Scientist: The site includes an unusual landmark, the methionine that begins the target chain. Our target is a sequence listed as preprotein translocase subunit SecA, from Bacillaceae: MYLVHFFENKIELLNQLLGSVPAVGEMITVKGRKGKVTDVNQIDDKHVHVQITVEKVVVKNKLTAADLAKKKKR

The starting nanobody, numbered sequentially rather than by an antibody scheme, is: QVQLQESGGGLVEAGGSLRLSCLGSGLDADLLLMGWFRQAPGKEREFVASINYDGDTTNYADSVKGRFTISRDNAKNTVYLQMSSLKPEDTAVYYCAGVDRYYNFVWGQGTQVTVSS

Predicted starting complex, target first:
């Protein structure tokens, strides 16, 4: 069981509870966009920081009204 | 400390459905992340599903996608796993897991799910 924090540069995009540590080169989906894992830094036996590069192709996946509504919950 | 207690397990025929519940109690039961894991006899514990606090980010193991749905009710500190189209290979002890605001991990004691053919 791992708590995985996903970053693009210095910005955390999300965190997730996962059963395995992501691998460098793995493709993942972040809020409807694809990203490639570029670095994996295991902080301890349960905490992992993952650097990704989100694909910059067509921006057809702009945040929807529902996505924006979810983001304003704190 | 946070304590997690699963319920809803049992014996069900293949193709059937079950709904598991996991109740969080104690101090700081307001968990950031919650999920389900399972352990079949003679196998290691494996990931089943997880959900974030807002309920808008979920993950599923490939083996359960399309059949299982995770959800949560934060007012009740409860996470659910709706299991449908059950198969004998889904037979396992199902464990609730959580991550609190301090990033500590918490496990439930497990509930047995048995799917007969």
């Amino acid at each position: 069981m791992y708590l995985v924090h996903f970053f693009e540069n210095k910005i955390e995009l999300l965190n997730q509870l996962l059963g395995s540590v992501p691998a460098v080169g793995e493709m993942i989906t972040v809020k409807g966009r694809k990203g490639k894992v570029t670095d994996v830094n295991q902080i301890d036996d349960k905490h992992v920081h993952v650097q990704i590069t989100v694909e910059k192709v067509v921006v057809k996946n702009k945040l929807t009204a529902a996505d924006l509504a979810k983001k304003k919950k704190r | 400390q946070v304590q997690l207690q699963e319920s809803g397990g049992g014996l069900v025929e293949a193709g059937g459905s079950l709904r598991l519940s996991c109740l969080g109690s104690g101090l700081d039961a307001d968990l950031l992340l919650m999920g389900w894991f399972r352990q079949a006899p003679g196998k290691e514990r494996e990931f089943v599903a997880s959900i974030n606090y807002d309920g808008d980010t979920t993950n599923y193991a490939d083996s359960v996608k399309g059949r299982f749905t995770i959800s949560r009710d934060n007012a009740k500190n409860t996470v659910y796993l709706q299991m449908s189209s059950l198969k004998p290979e889904d037979t396992a002890v199902y464990y609730c897991a959580g991550v609190d605001r301090y990033y500590n991990f918490v496990w439930g004691q497990g509930t047995q799910v048995t799917v007969s053919s």

Colleague: All structures and binding outcomes here are computed, not measured. Initially, the binder's Phe37, Ala97, Phe105 and Trp107 gather around that target Met1, while CDR2 lies along target Gln16 to Leu18.

Scientist: The first candidate changes Gly35 to Leu, Asp56 to Glu and Phe105 to Thr. Gly35 grazes target Leu17, Asp56 grazes Lys31, and Phe105 rests against Met1, Leu3, Leu17 and Lys46. Does the grip weaken or strengthen?

Colleague: It is predicted to weaken, with no reliable placement on the target. Losing the large ring may matter, but the mutations can't be separated.

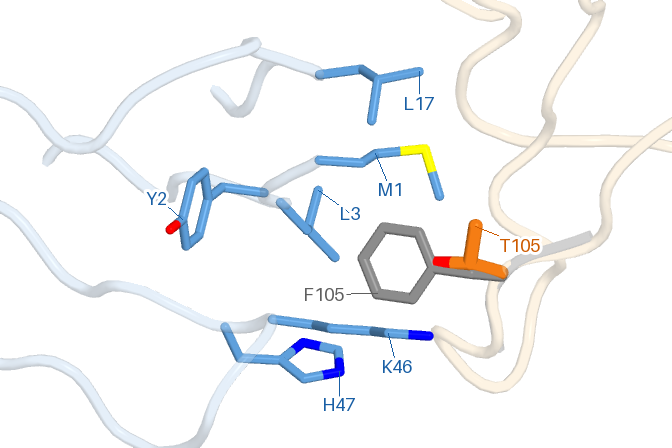
Phe105 to Thr, overlaid on the earlier pose near target Met1, Leu3 and Leu17, with the old side chain gray, the new orange and the target blue. Dashes in these pictures mark polar contacts in a single prediction; the text goes by what most predictions agree on, which may be fewer bonds.

Scientist: Ala97 in CDR3 touches target Met1. How does Ala97 to Trp fare?

Colleague: Worse in the prediction, and its position is uncertain. The space beside Met1 is probably too tight for tryptophan.

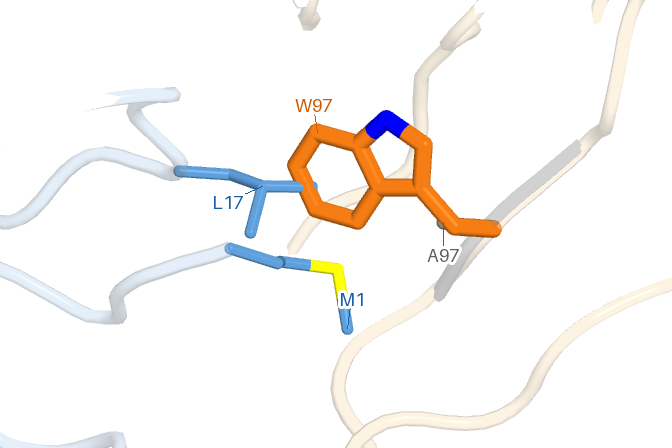
Ala97 to Trp, overlaid on the earlier pose near target Met1 and Leu17.

Scientist: Nearby Val99 brushes target Leu3 and Leu17. Would Val99 to Asp help or hurt?

Colleague: The model says hurt, and offers no trustworthy pose. A charge likely sits poorly beside those leucines.

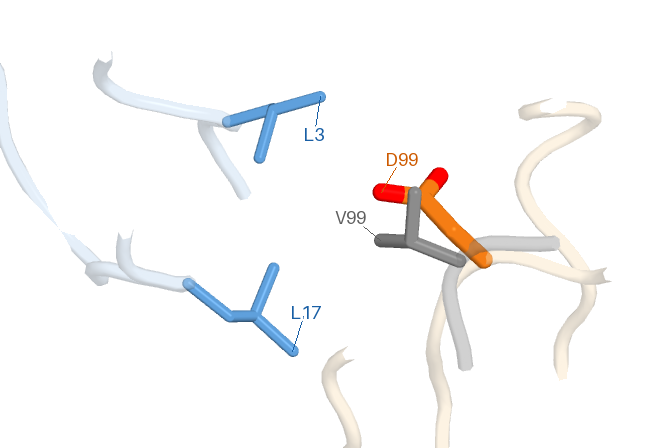
Val99 to Asp, overlaid on the earlier pose near target Leu3 and Leu17.

Scientist: Take Leu33 to Pro, Tyr53 to Glu and Tyr103 to Asp. In CDR1, Leu33 meets target Gln16 and Leu17; Tyr53 has no steady partner; Tyr103 lies against Leu3 and His5. Is predicted binding stronger?

Colleague: Yes, and this becomes the working design. Pro33 touches target Asn15, while Glu53 stays unengaged. Asp103 keeps Leu3, hydrogen-bonds to His5 and makes a backbone hydrogen bond with His47. The binder's Asp54 and Asp56 also gain salt bridges to Lys31. These polar links may explain the gain, though no single mutation earns the credit.

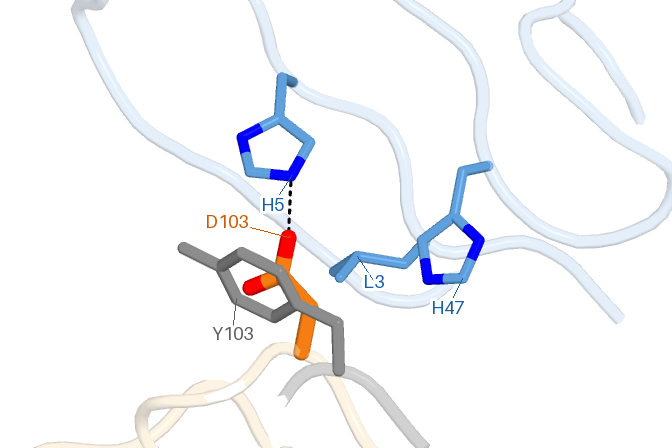
Tyr103 to Asp, with target Leu3, His5 and His47.

Scientist: What about Asp56 to Asn with Asp103 to Asn, at those Lys31 and histidine contacts? Is affinity gained or lost?

Colleague: A large loss is predicted, with no dependable pose. Asparagine keeps the shape without the charge, suggesting that at least one charge matters here.

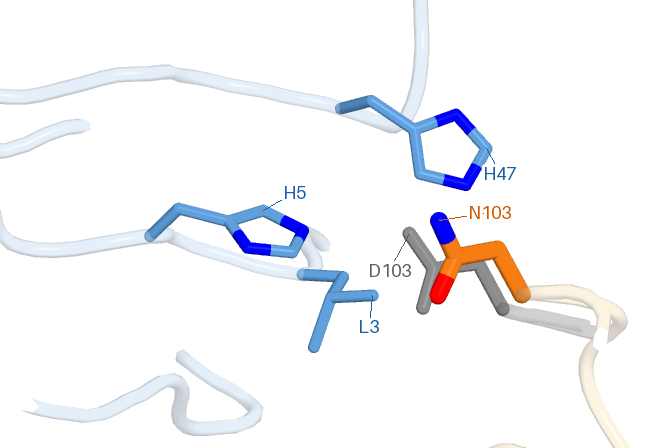
Asp103 to Asn, with target Leu3, His5 and His47.

Scientist: Asn59 hydrogen-bonds to target Gln16 and touches Leu18; Ala97 and Gly98 now skim Leu17. What do Asn59 to Asp, Ala97 to Gly and Gly98 to Thr do?

Colleague: They severely impair modelled binding, leaving the arrangement unresolved. Charge beside Leu18 or a disturbed CDR3 base could be responsible.

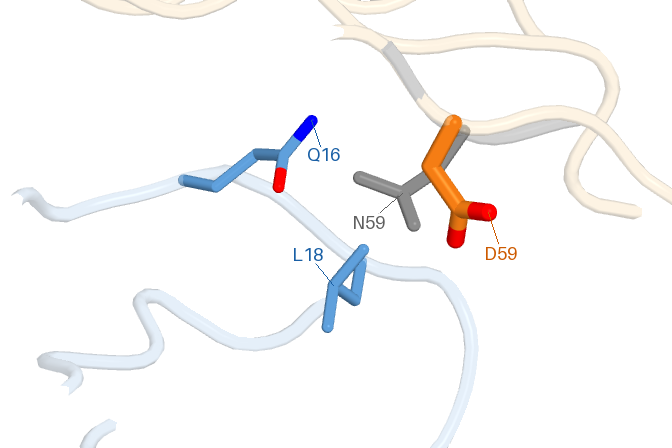
Asn59 to Asp, with target Gln16 and Leu18.

Scientist: Consider Gly35 to Tyr, Thr57 to Trp and Phe105 to Ala. Gly35 and Phe105 sit as before. Thr57 touches target Leu14, with backbone-mediated hydrogen bonds to Gln16 and Lys31. What happens to the grip?

Colleague: It weakens greatly in the prediction, and no clear pose emerges. Adding two rings while removing another could both crowd and hollow the interface.

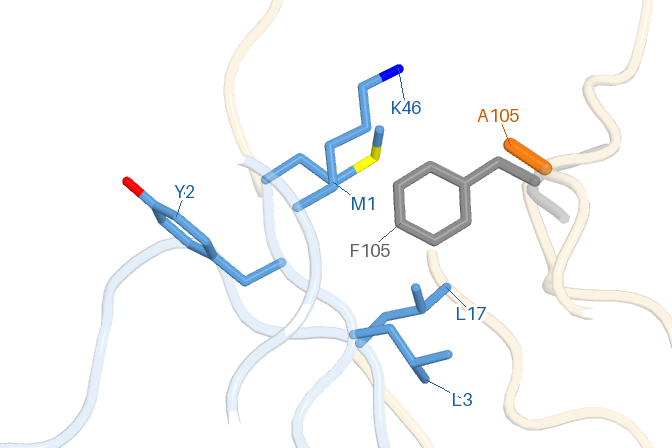
Phe105 to Ala, overlaid on the earlier pose near target Met1, Leu3 and Leu17.

Scientist: How does Asp56 to Tyr, Ala97 to Trp and Asp103 to Thr fare, altering the contacts with target Lys31, Leu17 and the histidines?

Colleague: Worse by prediction, without a credible pose. Tryptophan at 97 already scored poorly alone, so this says little about the aspartates.

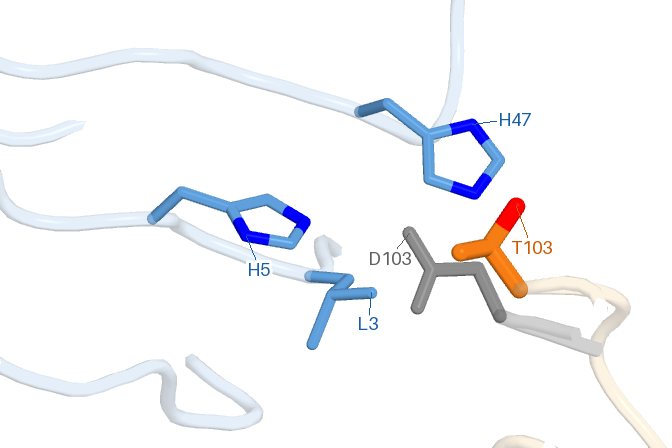
Asp103 to Thr, with target Leu3, His5 and His47.

Scientist: Pro33 touches target Asn15, and Ser50 in CDR2 nestles against Leu17, hydrogen-bonding to its backbone. Would Pro33 to Leu with Ser50 to Arg help?

Colleague: It is expected to hurt badly, and the placement is unreliable. Leucine at 33 worked in the starting pose, so I suspect arginine overfills serine's space.

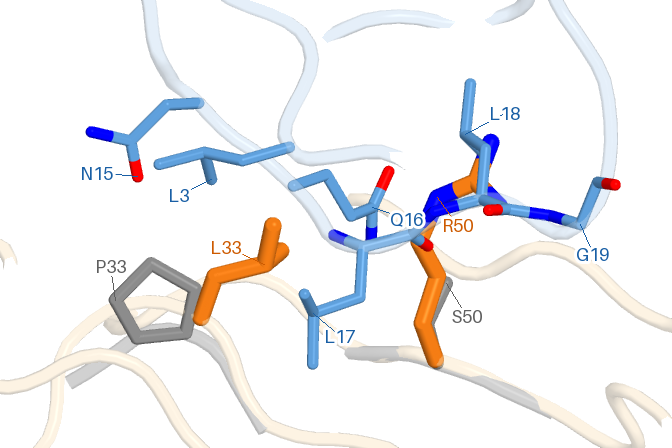
Ser50 to Arg and Pro33 to Leu, overlaid on the earlier pose near target Asn15 to Gly19.

Scientist: Gly98 only just reaches target Leu17. Does Gly98 to Phe bind more strongly?

Colleague: No, predicted binding is weaker. The ring still only grazes Leu17, and binder Asp103 now leans on His47. The contacts don't explain the decline.

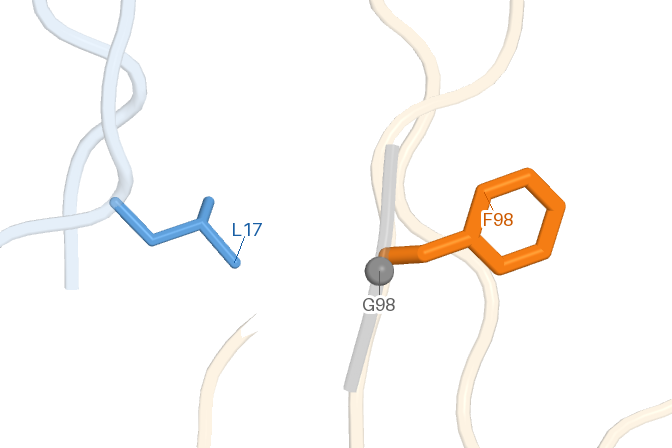
Gly98 to Phe, with target Leu17.

Scientist: Return to Thr57, with its links to target Leu14, Gln16 and Lys31. Does Thr57 to Met gain or lose affinity?

Colleague: A gain is predicted, so it joins the working design. Methionine gives up the Lys31 hydrogen bond, keeps the backbone bond with Gln16, and presses against Phe6, Leu14 and Gln16. Its flexible, nonpolar chain probably fills a patch that threonine cannot span.

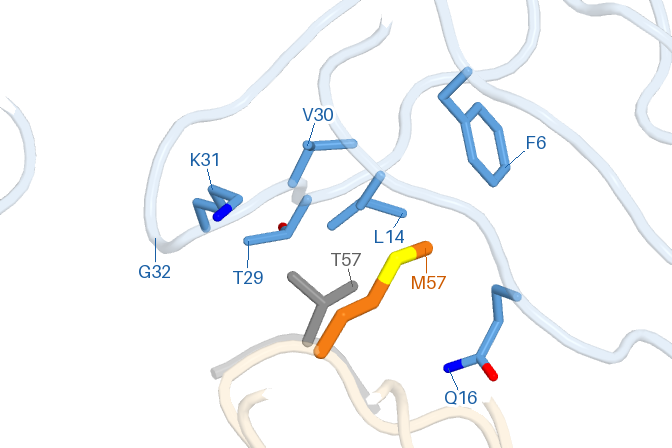
Thr57 to Met, with target Phe6, Leu14, Gln16 and Lys31.

Scientist: What does Met57 to Trp do on that same patch?

Colleague: It sharply impairs computed binding. Tryptophan touches the same residues, but binder Asn59 loses its hydrogen bond to Gln16. The rigid ring may unsettle the neighboring fit.

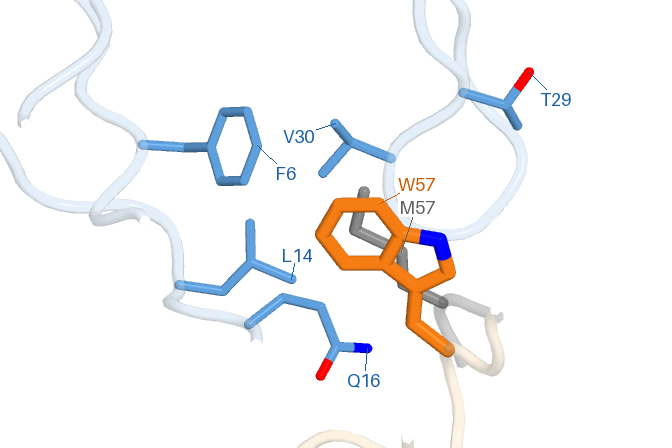
Met57 to Trp, with target Phe6, Leu14 and Gln16.

Scientist: Next come Asn52 to Lys, Ala97 to Tyr and Phe105 to Gly. Asn52 skirts target Leu14 to Gln16, Ala97 skims Leu17, and Phe105 now covers Tyr2 alongside its original partners. Tighter or looser?

Colleague: Much looser, by prediction, with no settled pose. Stripping Phe105 and crowding position 97 are both plausible causes.

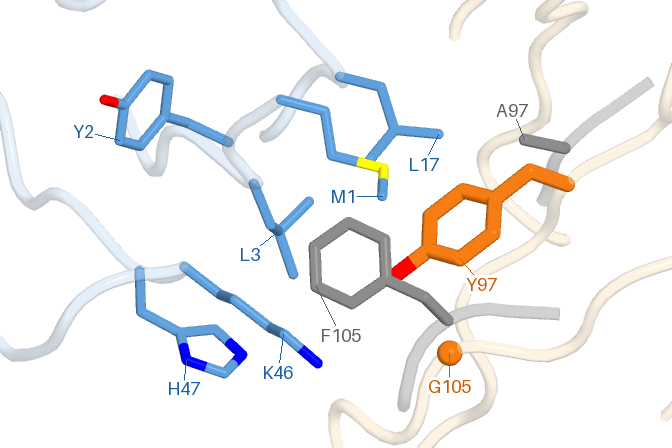
Phe105 to Gly and Ala97 to Tyr, overlaid on the earlier pose near target Met1, Leu3 and Leu17.

Scientist: How does Gly35 to Phe fare alone, where glycine grazes target Leu17?

Colleague: Far worse in the model, which cannot place it convincingly. Slight contact evidently needn't mean spare room.

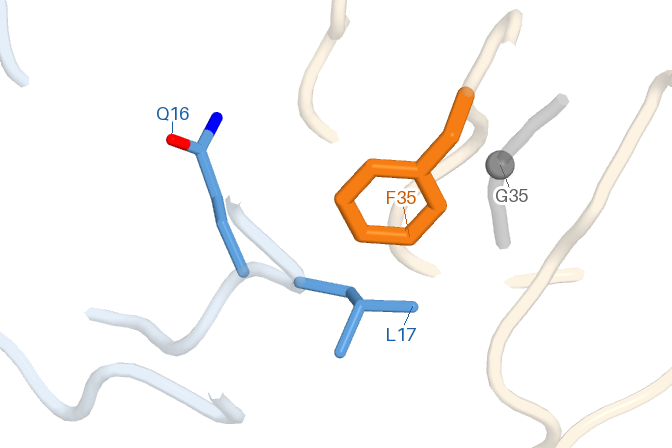
Gly35 to Phe, with target Gln16 and Leu17.

Scientist: Both Gly35 and Ser50 face target Leu17. Would Gly35 to Pro with Ser50 to Thr help or hurt?

Colleague: Hurt, the prediction says. Both pack against Leu17, and Thr50 keeps the backbone bond while adding a hydrogen bond to Gln16. Despite further gains elsewhere, the binder loses contacts from Phe47 to Leu18, Asp54 to Lys31 and Asp103 to Leu3. Extra bulk may shift how it sits.

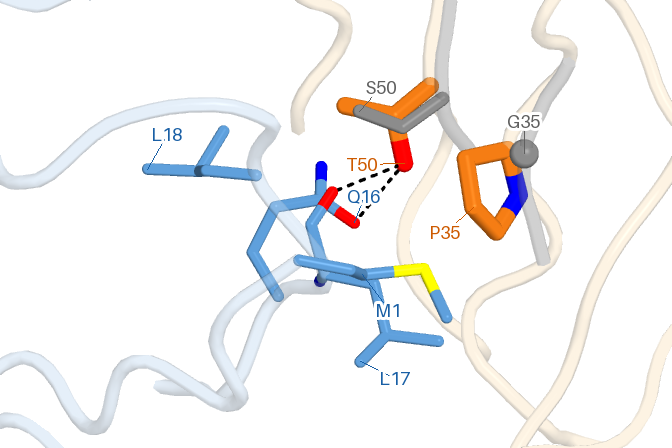
Ser50 to Thr and Gly35 to Pro, with target Gln16, Leu17 and Leu18.

Scientist: Asn52 lightly touches target Leu14 to Gln16, and Gly98 skims Leu17. Does Asn52 to Arg with Gly98 to Val bind more strongly?

Colleague: No, far more weakly by prediction, and the pose is doubtful. Arginine may be unwelcome near target Lys31, or valine may distort CDR3.

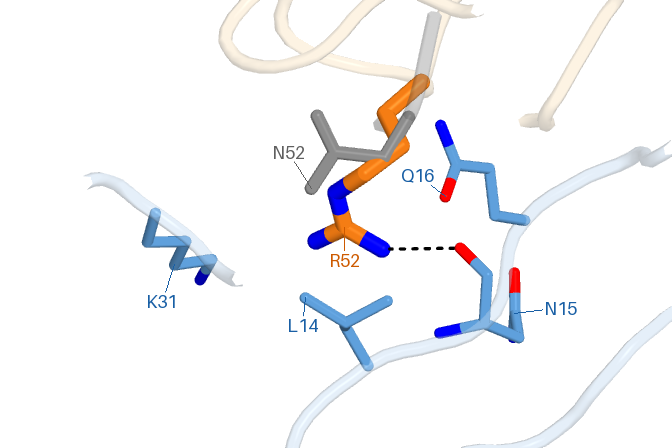
Asn52 to Arg, with target Leu14, Asn15, Gln16 and Lys31.

Scientist: Phe105 still covers target Met1 to Leu3, Leu17 and Lys46. Does Phe105 to Arg gain or lose affinity?

Colleague: It is predicted to lose heavily, with no convincing pose. This isolates the position: the largely greasy surface, with a lysine alongside, seems to need a large nonpolar partner.

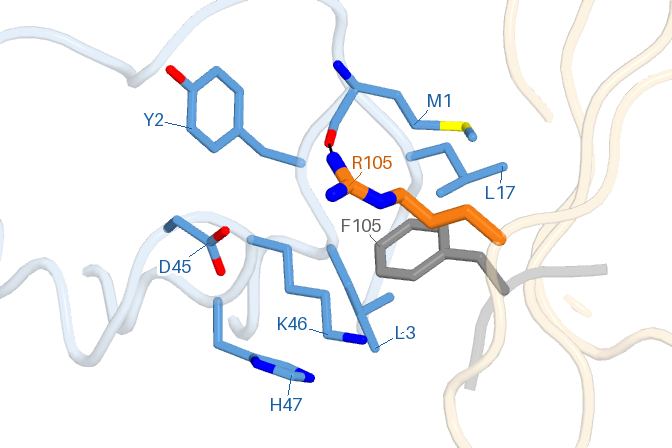
Phe105 to Arg, with target Met1, Leu3, Leu17 and Lys46.

Scientist: Asp54 forms a salt bridge with target Lys31, while Asn59 bonds to Gln16 and touches Leu18. What do Asp54 to Ser and Asn59 to Val do?

Colleague: They enhance predicted binding and are kept. Ser54 has no steady contact, and Val59 retains only Leu18. Binder Asp56 also loses its salt bridge, but Ile51 and Asn52 gain backbone hydrogen bonds with Gln16, and Pro33 moves from Asn15 to Leu3. Valine may suit the leucine and let CDR2 settle against the target strand, though neither mutation is isolated.

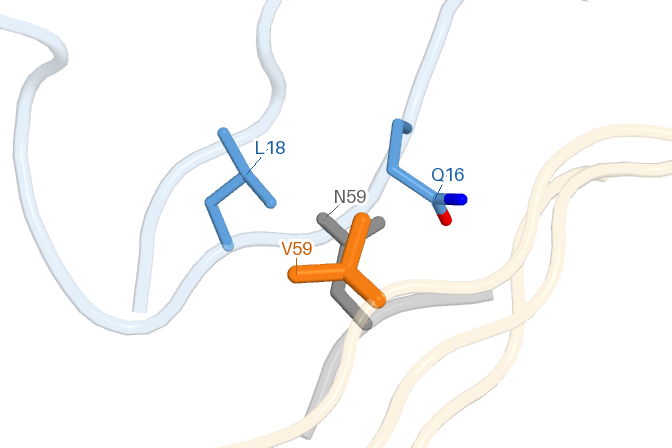
Asn59 to Val, with target Gln16 and Leu18.

Scientist: Which design is best overall?

Colleague: That one, carrying Pro33, Glu53, Ser54, Met57, Val59 and Asp103. It is predicted to bind far better than the start, with moderate confidence in the interface: QVQLQESGGGLVEAGGSLRLSCLGSGLDADLLPMGWFRQAPGKEREFVASINESGDMTVYADSVKGRFTISRDNAKNTVYLQMSSLKPEDTAVYYCAGVDRYDNFVWGQGTQVTVSS

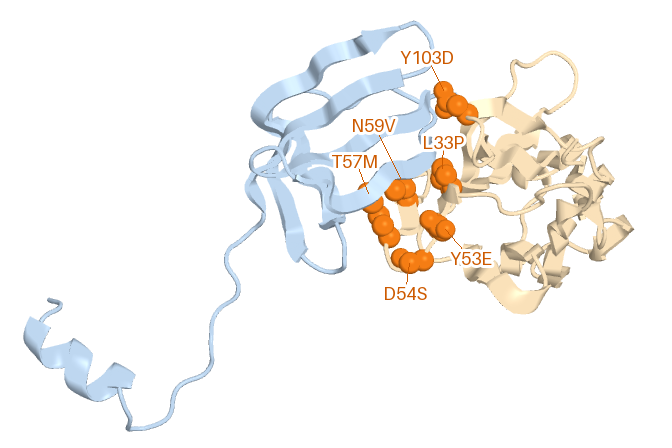
The final complex, with the target pale blue, the binder pale orange and the changed side chains as orange spheres.

Scientist: So what does this target want?

Colleague: The predictions favor nonpolar cover for target Met1, Leu3 and Leu17, from binder Phe105 and Val99, with Phe37 and Trp107 enclosing Met1. Along CDR2, they favor small, polar Ser50 and backbone hydrogen bonds to target Gln16. Flexible Met57 suits target Phe6, Leu14 and Val30, while Phe47 and Val59 cover Leu18. Asp103 beside target His47 looks useful, although it never changes alone, and the Lys31 salt bridges appear dispensable in the final design. The predictions argue against bulk at binder positions 35, 50, 97 and 98, tryptophan at 57, and charge at 99 or 105.